# Shaping a nanobody against nicotinamidase

The target was nicotinamidase, an enzyme that converts nicotinamide to nicotinic acid. The modelled site lay mainly along its Asp117 to Arg139 stretch, where loops, helical turns and a strand present both polar and hydrophobic groups, with Trp92 and Thr155 nearby.

Target sequence, possibly one domain of the enzyme: MSDSPVPAPIPGAGPSPGAGLTPSSTPSSTPSSTPSRPAGRRRALIIVDVQNDFCEGGSLAVAGGAAVAASIADHVEDHAGDYDAVVATADWHVDPGGHFSPSPDFVDSWPVHCVADTSGSAFHPALAPALGSVQAVFRKGEHAAAYSGFEGRSTDAEQATLAAWLEERGVSQVDVVGIATDHCVRATALDARREGLETTVLLDLTAGVARTTTDAALRQLGGAGVRLTGAPRLAD

Starting nanobody: QVQLVESGGGLVQAGGSLRLSCAASGFTFSSYVMAWYRQAPGKEREWVAAIDADGDFTKYADSVKGRFTISRDNAKNTVYLQMNSLKPEDTAVYYCYVLRDRPYWGQGTQVTVSA

Modelled complex:
């Protein structure tokens, strides 16, 4: 079958049909000689680790996780037209070594969580209305500790990093949401900044593990030039 | 290889019922949220319902609450949509959906509700 993100063009679609899951769109993204899309800047939403084990009832639950999942779903419904891409990251642990510990320090080691292909690693069902807008999932931590979504890879044949995936699509701006403000969200937003992306964390759409680590994360993000809007969900 | 195959669509009078099925293969079905979407002529595809991996949590679009029920049978790798009290505005192609590494869509099944 001719590849495309769209098998048959949607009536009224632009001149090139979609690609990926069906016939490909014709790329004009060779950046060395042809401007890709400098005018109208491309913007993506990165949904970080909104998975059952990080939400209420999970093995590494963060208070407010389910509410964040629901709020992200609402945000995507209301604002999908503001993004050129929506992606998700996921912890996906097969054998992550010392990342798991029966006596975790909660800095470098953690309880067992997000084990690959279990209900714990599945996206939280309150996020479900947004899942239809997600174009790719970047899994991290199969055989090592991983916190930033930029350590993740797509699981298709390309196994693209998040950075390469965004670059190929001409993305220069990202909004970061998800779980947890002070951990994987922080790490992902810092890496986005290091990649040269204009980066905003929508804190209303994040949940933090603890006040102290969240406050430190917000200072670190601000110092790195990440824009912060709203306030994170915190139990205390 | 992920495959999603819908069935159960057809023509039905307003007020009637249909049950859609989606047979899934090529992944660990019991570990994923499953969803139904629909696309009416001339409209964008819209979310209808979702069910968590264990079947314990369901969510519905406001337009179908109280009329539609999503369910799953993990032993049969099948997700269902029971559609009751059908209205002409429910006329659409209905798609089964799962997000794994990327989106996967079924081929769709047509539901036509005549006045």
């Amino acid at each position: 079958m001719s590849d495309s993100p769209v098998p048959a063009p949607i009536p009224g679609a632009g001149p090139s049909p979609g690609a990926g899951l069906t016939p490909s769109s014709t790329p004009s993204s060779t950046p060395s000689s042809t401007p890709s899309r400098p005018a109208g800047r491309r913007r993506a939403l990165i949904i970080v680790d909104v998975q059952n084990d990080f939400c209420e009832g999970g093995s590494l639950a963060v208070a407010g996780g389910a509410a964040v999942a629901a709020s992200i779903a609402d945000h995507v419904e209301d604002h999908a037209g503001d993004y050129d891409a929506v992606v998700a990251t996921a912890d996906w642990h097969v054998d992550p070594g010392g990342h798991f510990s029966p006596s975790p320090d909660f800095v470098d080691s953690w309880p067992v969580h997000c084990v690959a292909d279990t209900s714990g690693s599945a996206f939280h069902p309150a996020l479900a209305p947004a899942l239809g807008s997600v174009q790719a999932v970047f899994r991290k931590g199969e055989h090592a500790a991983a916190y930033s979504g930029f350590e993740g890879r797509s699981t298709d044949a390309e196994q693209a990093t998040l950075a390469a995936w965004l670059e190929e699509r001409g993305v220069s701006q990202v909004d970061v949401v998800g779980i947890a403000t002070d951990h994987c969200v922080r790490a992902t937003a810092l890496d986005a900044r290091r990649e040269g992306l204009e980066t905003t964390v929508l804190l209303d759409l994040t949940a933090g593990v603890a006040r102290t680590t969240t406050d430190a994360a917000l200072r670190q993000l601000g110092g790195a030039g990440v824009r912060l809007t709203g306030a994170p969900r915190l139990a205390d | 290889q992920v495959q999603l195959v819908e069935s159960g669509g057809g023509l039905v009078q307003a007020g009637g019922s249909l049950r859609l099925s989606c047979a899934a293969s090529g992944f660990t079905f019991s570990s994923y949220v499953m969803a139904w979407y629909r696309q009416a002529p001339g409209k964008e595809r819209e979310w209808v319902a979702a069910i968590d991996a264990d079947g314990d949590f369901t969510k519905y679009a406001d337009s179908v609450k109280g009329r539609f029920t999503i369910s799953r049978d993990n032993a049969k790798n099948t997700v269902y949509l029971q559609m009751n009290s059908l209205k002409p505005e429910d006329t659409a192609v209905y798609y089964c959906y799962v997000l794994r590494d990327r989106p996967y869509w079924g081929q769709g099944t047509q539901v036509t509700v005549s006045a």

Numbering runs sequentially along each chain rather than following an antibody scheme. Every structure and binding effect here came from computation, not laboratory measurement. Each variant was built on the current lead, the best design up to that point.

## 1. Tyr32 to Trp and Arg100 to Tyr

The binder bearing Tyr32 to Trp and Arg100 to Tyr was predicted to engage the target more tightly than the starting design. In CDR1, Trp32 kept tyrosine's hydrogen bond to the target's Asp117 and added packing against its Trp92 and Ala122. In CDR3, Arg100 had sat near the target's like-charged Arg139, whereas Tyr100 hydrogen-bonded to Asp117 and made a backbone hydrogen bond with Arg139.

The pose shifted, trading some hydrogen bonds elsewhere. Broader packing and relief of repulsion may both have helped, and both changes were carried forward.

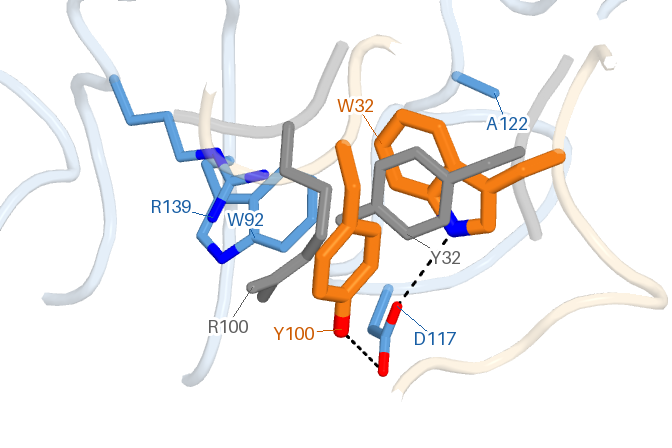
Tyr32 to Trp and Arg100 to Tyr, with old side chains gray, new ones orange, and the target's Trp92, Asp117, Ala122 and Arg139 blue. In every panel, a dashed line is a polar contact in that particular model; the discussion ignores those that don't recur across predictions.

## 2. Trp32 to Asp

The Trp32 to Asp variant seemed, in the model, to bind less strongly than the current lead. Aspartate only grazed the target's Ala122, losing the Trp92 packing and the Asp117 hydrogen bond, and the binder's Thr28 also lost its bond to Asp117. A short acid probably made a poor substitute for a broad ring beside another acid.

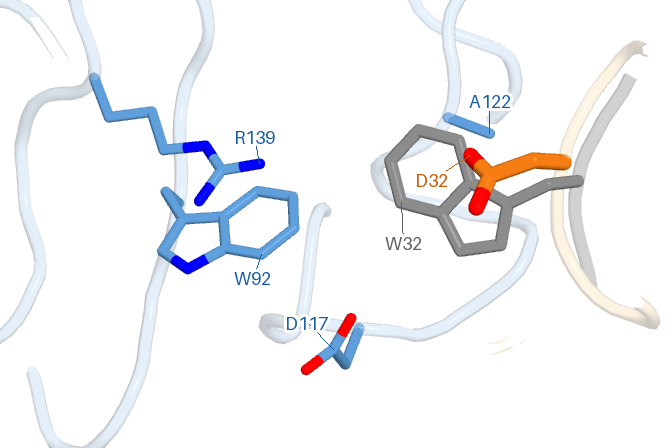
Trp32 to Asp, with the target's Trp92, Asp117, Ala122 and Arg139.

## 3. Asp52 to Glu

Next to the current lead, the Asp52 to Glu variant was predicted to bind far worse. Both versions of this CDR2 residue packed against the target's Pro125, so the contacts did not explain the drop.

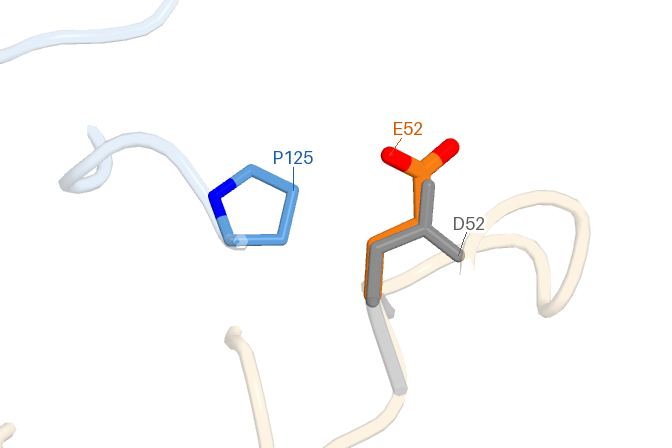
Asp52 to Glu, with the target's Pro125.

## 4. Val33 to Asp and Phe57 to Leu

For Val33 to Asp with Phe57 to Leu, the model expected binding to fall sharply, and it could not place the binder reliably. Val33 in CDR1 had rested on the target's Pro125, while Phe57 in CDR2 had covered His124, Pro125 and Ala126. Putting a charge against proline or removing the aromatic ring could each have been costly.

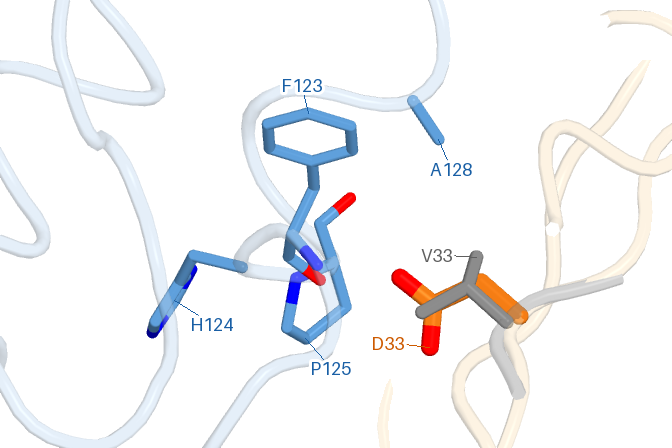
Val33 to Asp, with the target's Phe123, His124, Pro125 and Ala128.

## 5. Asp101 to Leu

The takeaway for Asp101 to Leu was that predicted binding deteriorated. This CDR3 position kept its backbone hydrogen bond with the target's Thr155 but stopped packing against it. The pose moved and the binder's Tyr100 lost hold of the target's Asp117, suggesting that the aspartate had helped position the loop.

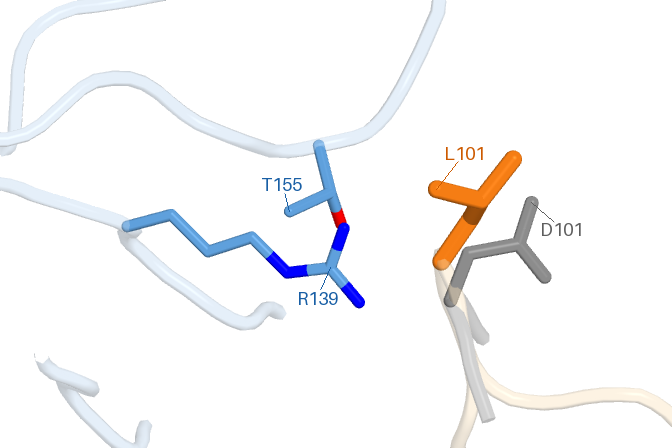
Asp101 to Leu, with the target's Arg139 and Thr155.

## 6. Ala50 to Leu, Tyr100 to Ile and Asp101 to Glu

The binder bearing Ala50 to Leu, Tyr100 to Ile and Asp101 to Glu was predicted to engage far less tightly than the current lead. No dependable pose emerged. Isoleucine lacked the hydroxyl to bond with the target's Asp117, glutamate lengthened the side chain beside its Thr155, and leucine added bulk in CDR2 where Ala50 had just brushed its Pro125 and Ala128. Their effects could not be separated.

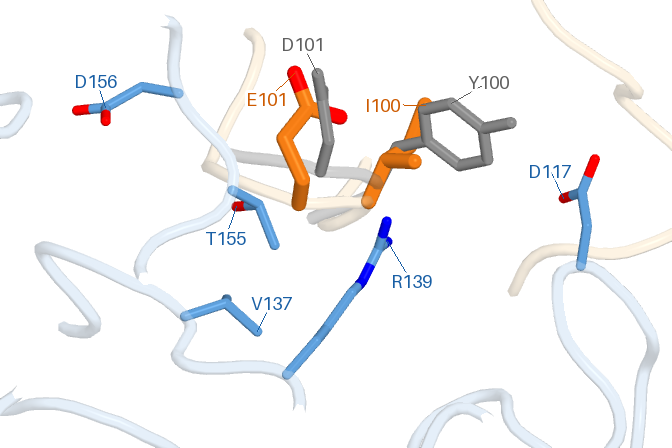
Asp101 to Glu and Tyr100 to Ile, overlaid on the earlier pose, with the target's Asp117, Val137, Arg139, Thr155 and Asp156.

## 7. Ala50 to Val

The Ala50 to Val variant appeared, by prediction, to bind less strongly than the current lead. Valine packed against the target's Pro125 and Ala128 more fully than alanine had, but the pose shifted and the binder's Lys59 lost its hydrogen bond to the target's Ala126 backbone. The added bulk may have nudged the binder out of its fit.

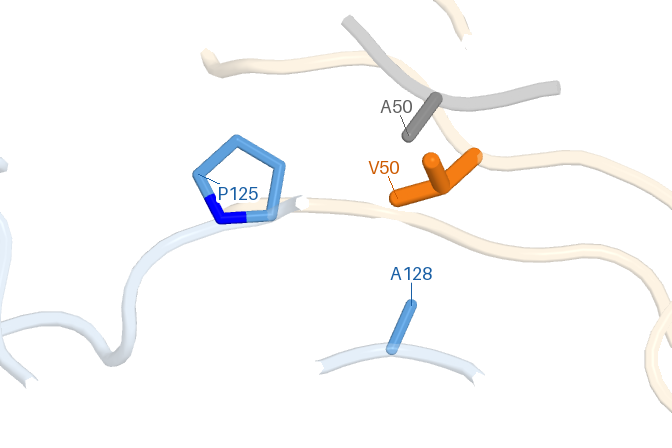
Ala50 to Val, with the target's Pro125 and Ala128.

## 8. Phe57 to Ala and Leu99 to Val

Compared with the current lead, Phe57 to Ala with Leu99 to Val gave far worse predicted binding, and the model settled on no convincing complex. Leu99 in CDR3 had nestled among the target's Phe123, Leu131, Val134 and Val137. The shorter valine may have underfilled that hydrophobic patch, while alanine removed the ring over the target's Pro125.

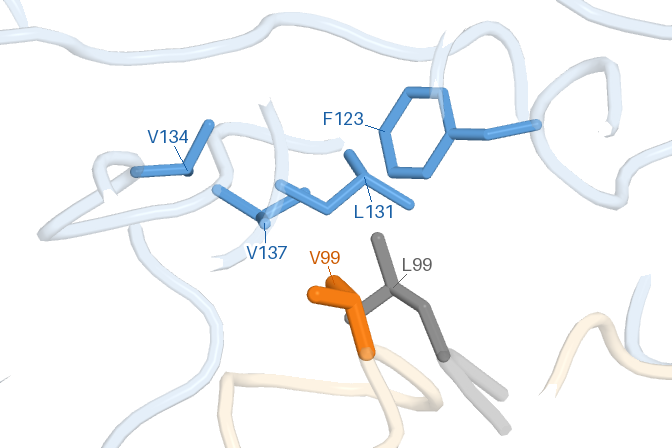
Leu99 to Val, with the target's Phe123, Leu131, Val134 and Val137.

## 9. Ser31 to Gly, Ala50 to Arg and Tyr97 to Leu

For Ser31 to Gly, Ala50 to Arg and Tyr97 to Leu together, the model expected binding to fall steeply, and it left the pose uncertain. Ser31 in CDR1 had touched the target's Thr118, and Tyr97 in CDR3 had packed against its Leu131 and Gly132, hydrogen-bonding to the Leu131 backbone. Losing those side chains may have hurt, as may crowding the target's Pro125 with arginine.

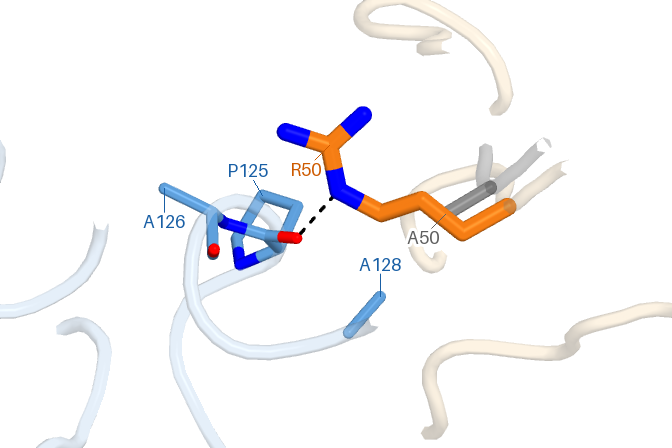
Ala50 to Arg, with the target's Pro125, Ala126 and Ala128.

## 10. Asp52 to Val

Asp52 to Val brought a large deterioration in predicted binding, with no trustworthy pose. Aspartate's packing on the target's Pro125 offered little explanation. Since glutamate had also fared badly, both aspartate's length and its polarity may have mattered, perhaps in shaping CDR2.

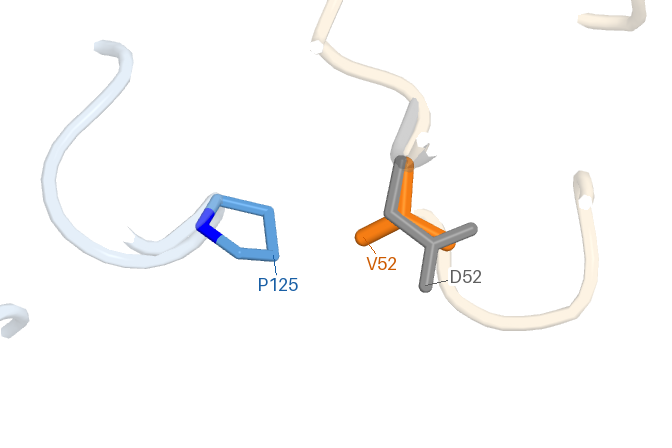
Asp52 to Val, overlaid on the earlier pose, with the target's Pro125.

## 11. Asp52 to Thr, Lys59 to Asn and Tyr97 to Gln

The binder bearing Asp52 to Thr, Lys59 to Asn and Tyr97 to Gln was predicted to engage much less tightly than the current lead, and could not be placed with confidence. The changes removed the aspartate beside the target's Pro125, the CDR2 lysine that reached its Ala126 backbone, and the ring over its Leu131 and Gly132. Replacing Asp52 might have been enough, but was not isolated here.

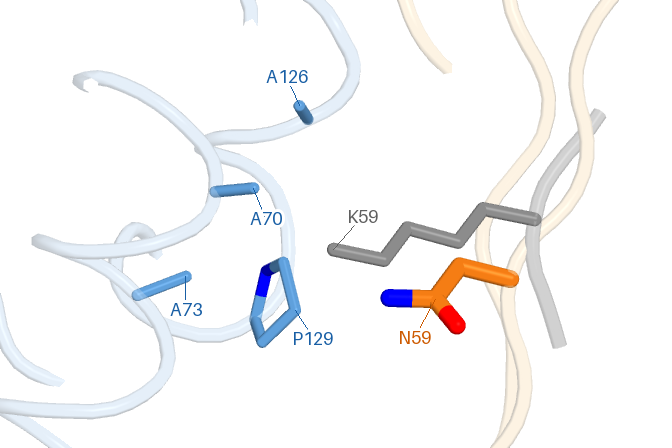
Lys59 to Asn, with the target's Ala70, Ala73, Ala126 and Pro129.

## 12. Tyr97 to His

The Tyr97 to His variant seemed, in the model, to bind more strongly than the current lead, and it took over that role. Histidine still packed against the target's Leu131 and Gly132 but gave up the hydrogen bond to the Leu131 backbone. As the pose shifted, the binder's Pro103 gained packing on the target's Gln135, and Lys59 lost its bond to the target's Ala126. A smaller ring perhaps allowed a better fit, and those hydrogen bonds were apparently dispensable.

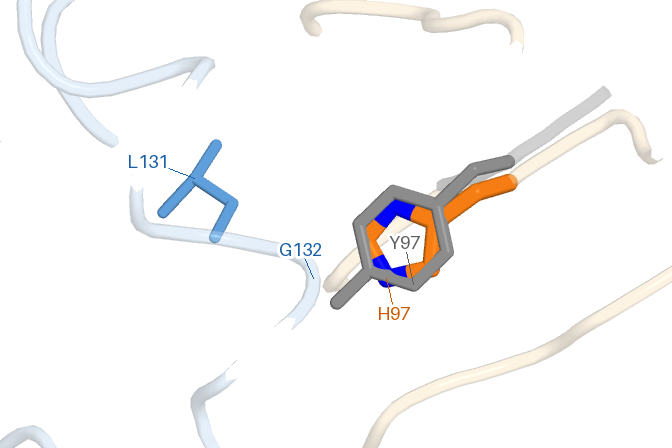
Tyr97 to His, with the target's Leu131 and Gly132.

## 13. Thr28 to Pro, Arg102 to Gly and Tyr104 to Ile

Next to the current lead, the variant with Thr28 to Pro, Arg102 to Gly and Tyr104 to Ile was predicted to bind better. In CDR1, Pro28 replaced a hydrogen bond to the target's Asp117 with packing, and in the shifted pose Trp32 packed there too.

In CDR3, Arg102 had only skimmed the target's Val137, Thr155 and Asp156. Gly102 made a backbone hydrogen bond with Thr155, perhaps helped by glycine's flexibility, though the binder's Asp101 lost its packing there. Neither residue at position 104 made lasting contact. The credit could not be divided, and all three changes were kept.

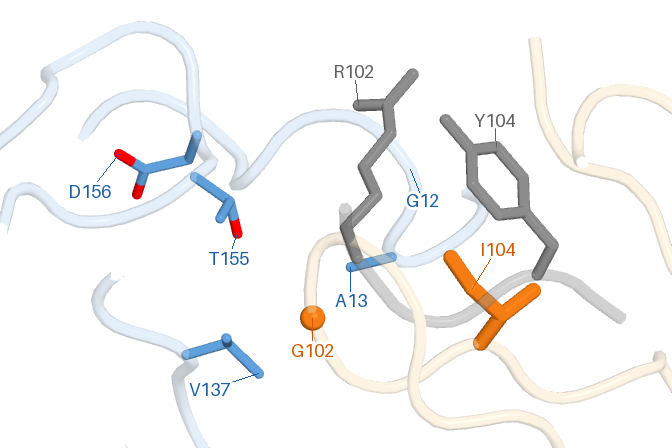
Arg102 to Gly and Tyr104 to Ile, with the target's Gly12, Ala13, Val137, Thr155 and Asp156.

## 14. Pro28 to Thr, Trp32 to Tyr and Gly102 to Ser

For Pro28 to Thr, Trp32 to Tyr and Gly102 to Ser, the model expected binding to fall a long way. Thr28 and Tyr32 hydrogen-bonded to the target's Asp117, but the packing these positions had made across its Trp92, Asp117 and Ala122 disappeared. Ser102 lost the backbone bond with the target's Thr155, and in the altered pose Tyr100 lost its bond to Asp117. New hydrogen bonds, including ones from the binder's Tyr37 and Lys59, apparently could not compensate.

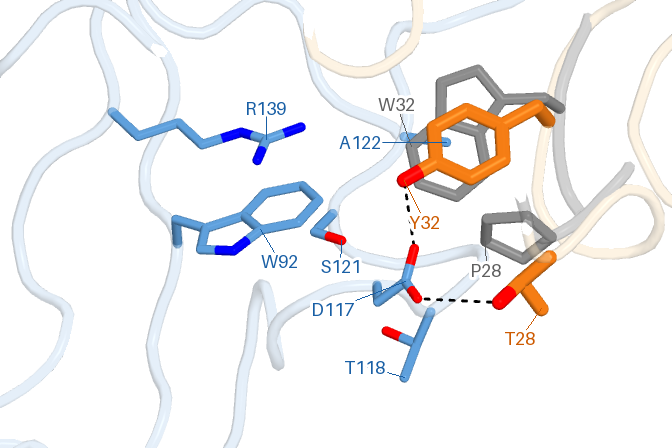
Trp32 to Tyr and Pro28 to Thr, with the target's Trp92, Asp117, Thr118, Ser121, Ala122 and Arg139.

## 15. Phe57 to Lys and Gly102 to Tyr

The takeaway for Phe57 to Lys with Gly102 to Tyr was that predicted binding deteriorated badly. The pose moved, and lysine kept no consistent contact where phenylalanine had covered the target's Pro125 and Ala126. Tyr102 lost the backbone bond and merely brushed the target's Thr155 and Asp156. Either loss could have contributed.

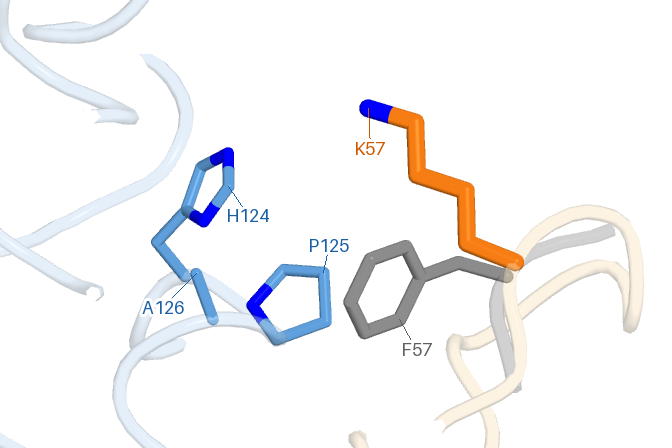
Phe57 to Lys, with the target's His124, Pro125 and Ala126.

## The final design

Variant 13 was the best overall, with a confidently modelled interface and far better predicted binding than the start. It carried Thr28 to Pro, Tyr32 to Trp, Tyr97 to His, Arg100 to Tyr, Arg102 to Gly and Tyr104 to Ile.

Final sequence: QVQLVESGGGLVQAGGSLRLSCAASGFPFSSWVMAWYRQAPGKEREWVAAIDADGDFTKYADSVKGRFTISRDNAKNTVYLQMNSLKPEDTAVYYCHVLYDGPIWGQGTQVTVSA

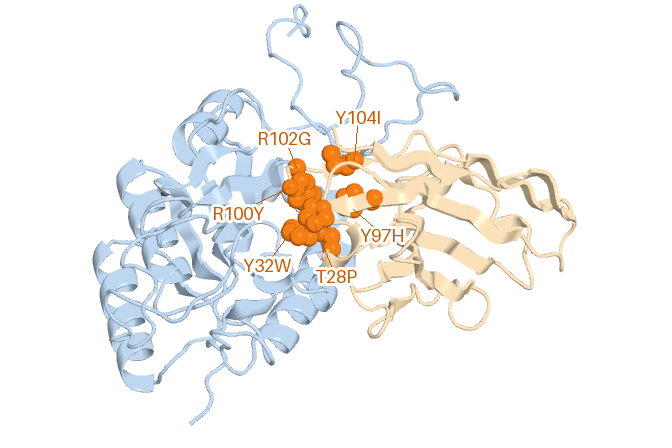
The final complex, with the target pale blue, the binder pale orange and side chains that differ from the start as orange spheres.

## What this target wants from a binder

Around the target's Trp92, Asp117 and Ala122, the predictions favored a broad ring at binder position 32, alongside Pro28 and a neutral hydrogen-bond donor, Tyr100. Around the target's Pro125, they favored nonpolar cover from Val33 and Phe57, a small Ala50, and Asp52, which resisted even a conservative swap.

The best designs set Leu99 into the target's hydrophobic patch and the compact His97 ring against its Leu131 and Gly132. The final one also met the target's Thr155 through the backbones of Asp101 and Gly102, while framework residues Tyr37, Trp47 and Trp105 lined the target's Ala128 to Gly132 stretch.

Single changes argued against aspartate at 32, added bulk at 50, replacing Asp52, and leucine at 101. Grouped changes suggested, less firmly, avoiding positive charge beside the target's Arg139, loss of the ring at 57, a shorter side chain at 99, and anything larger than glycine at 102.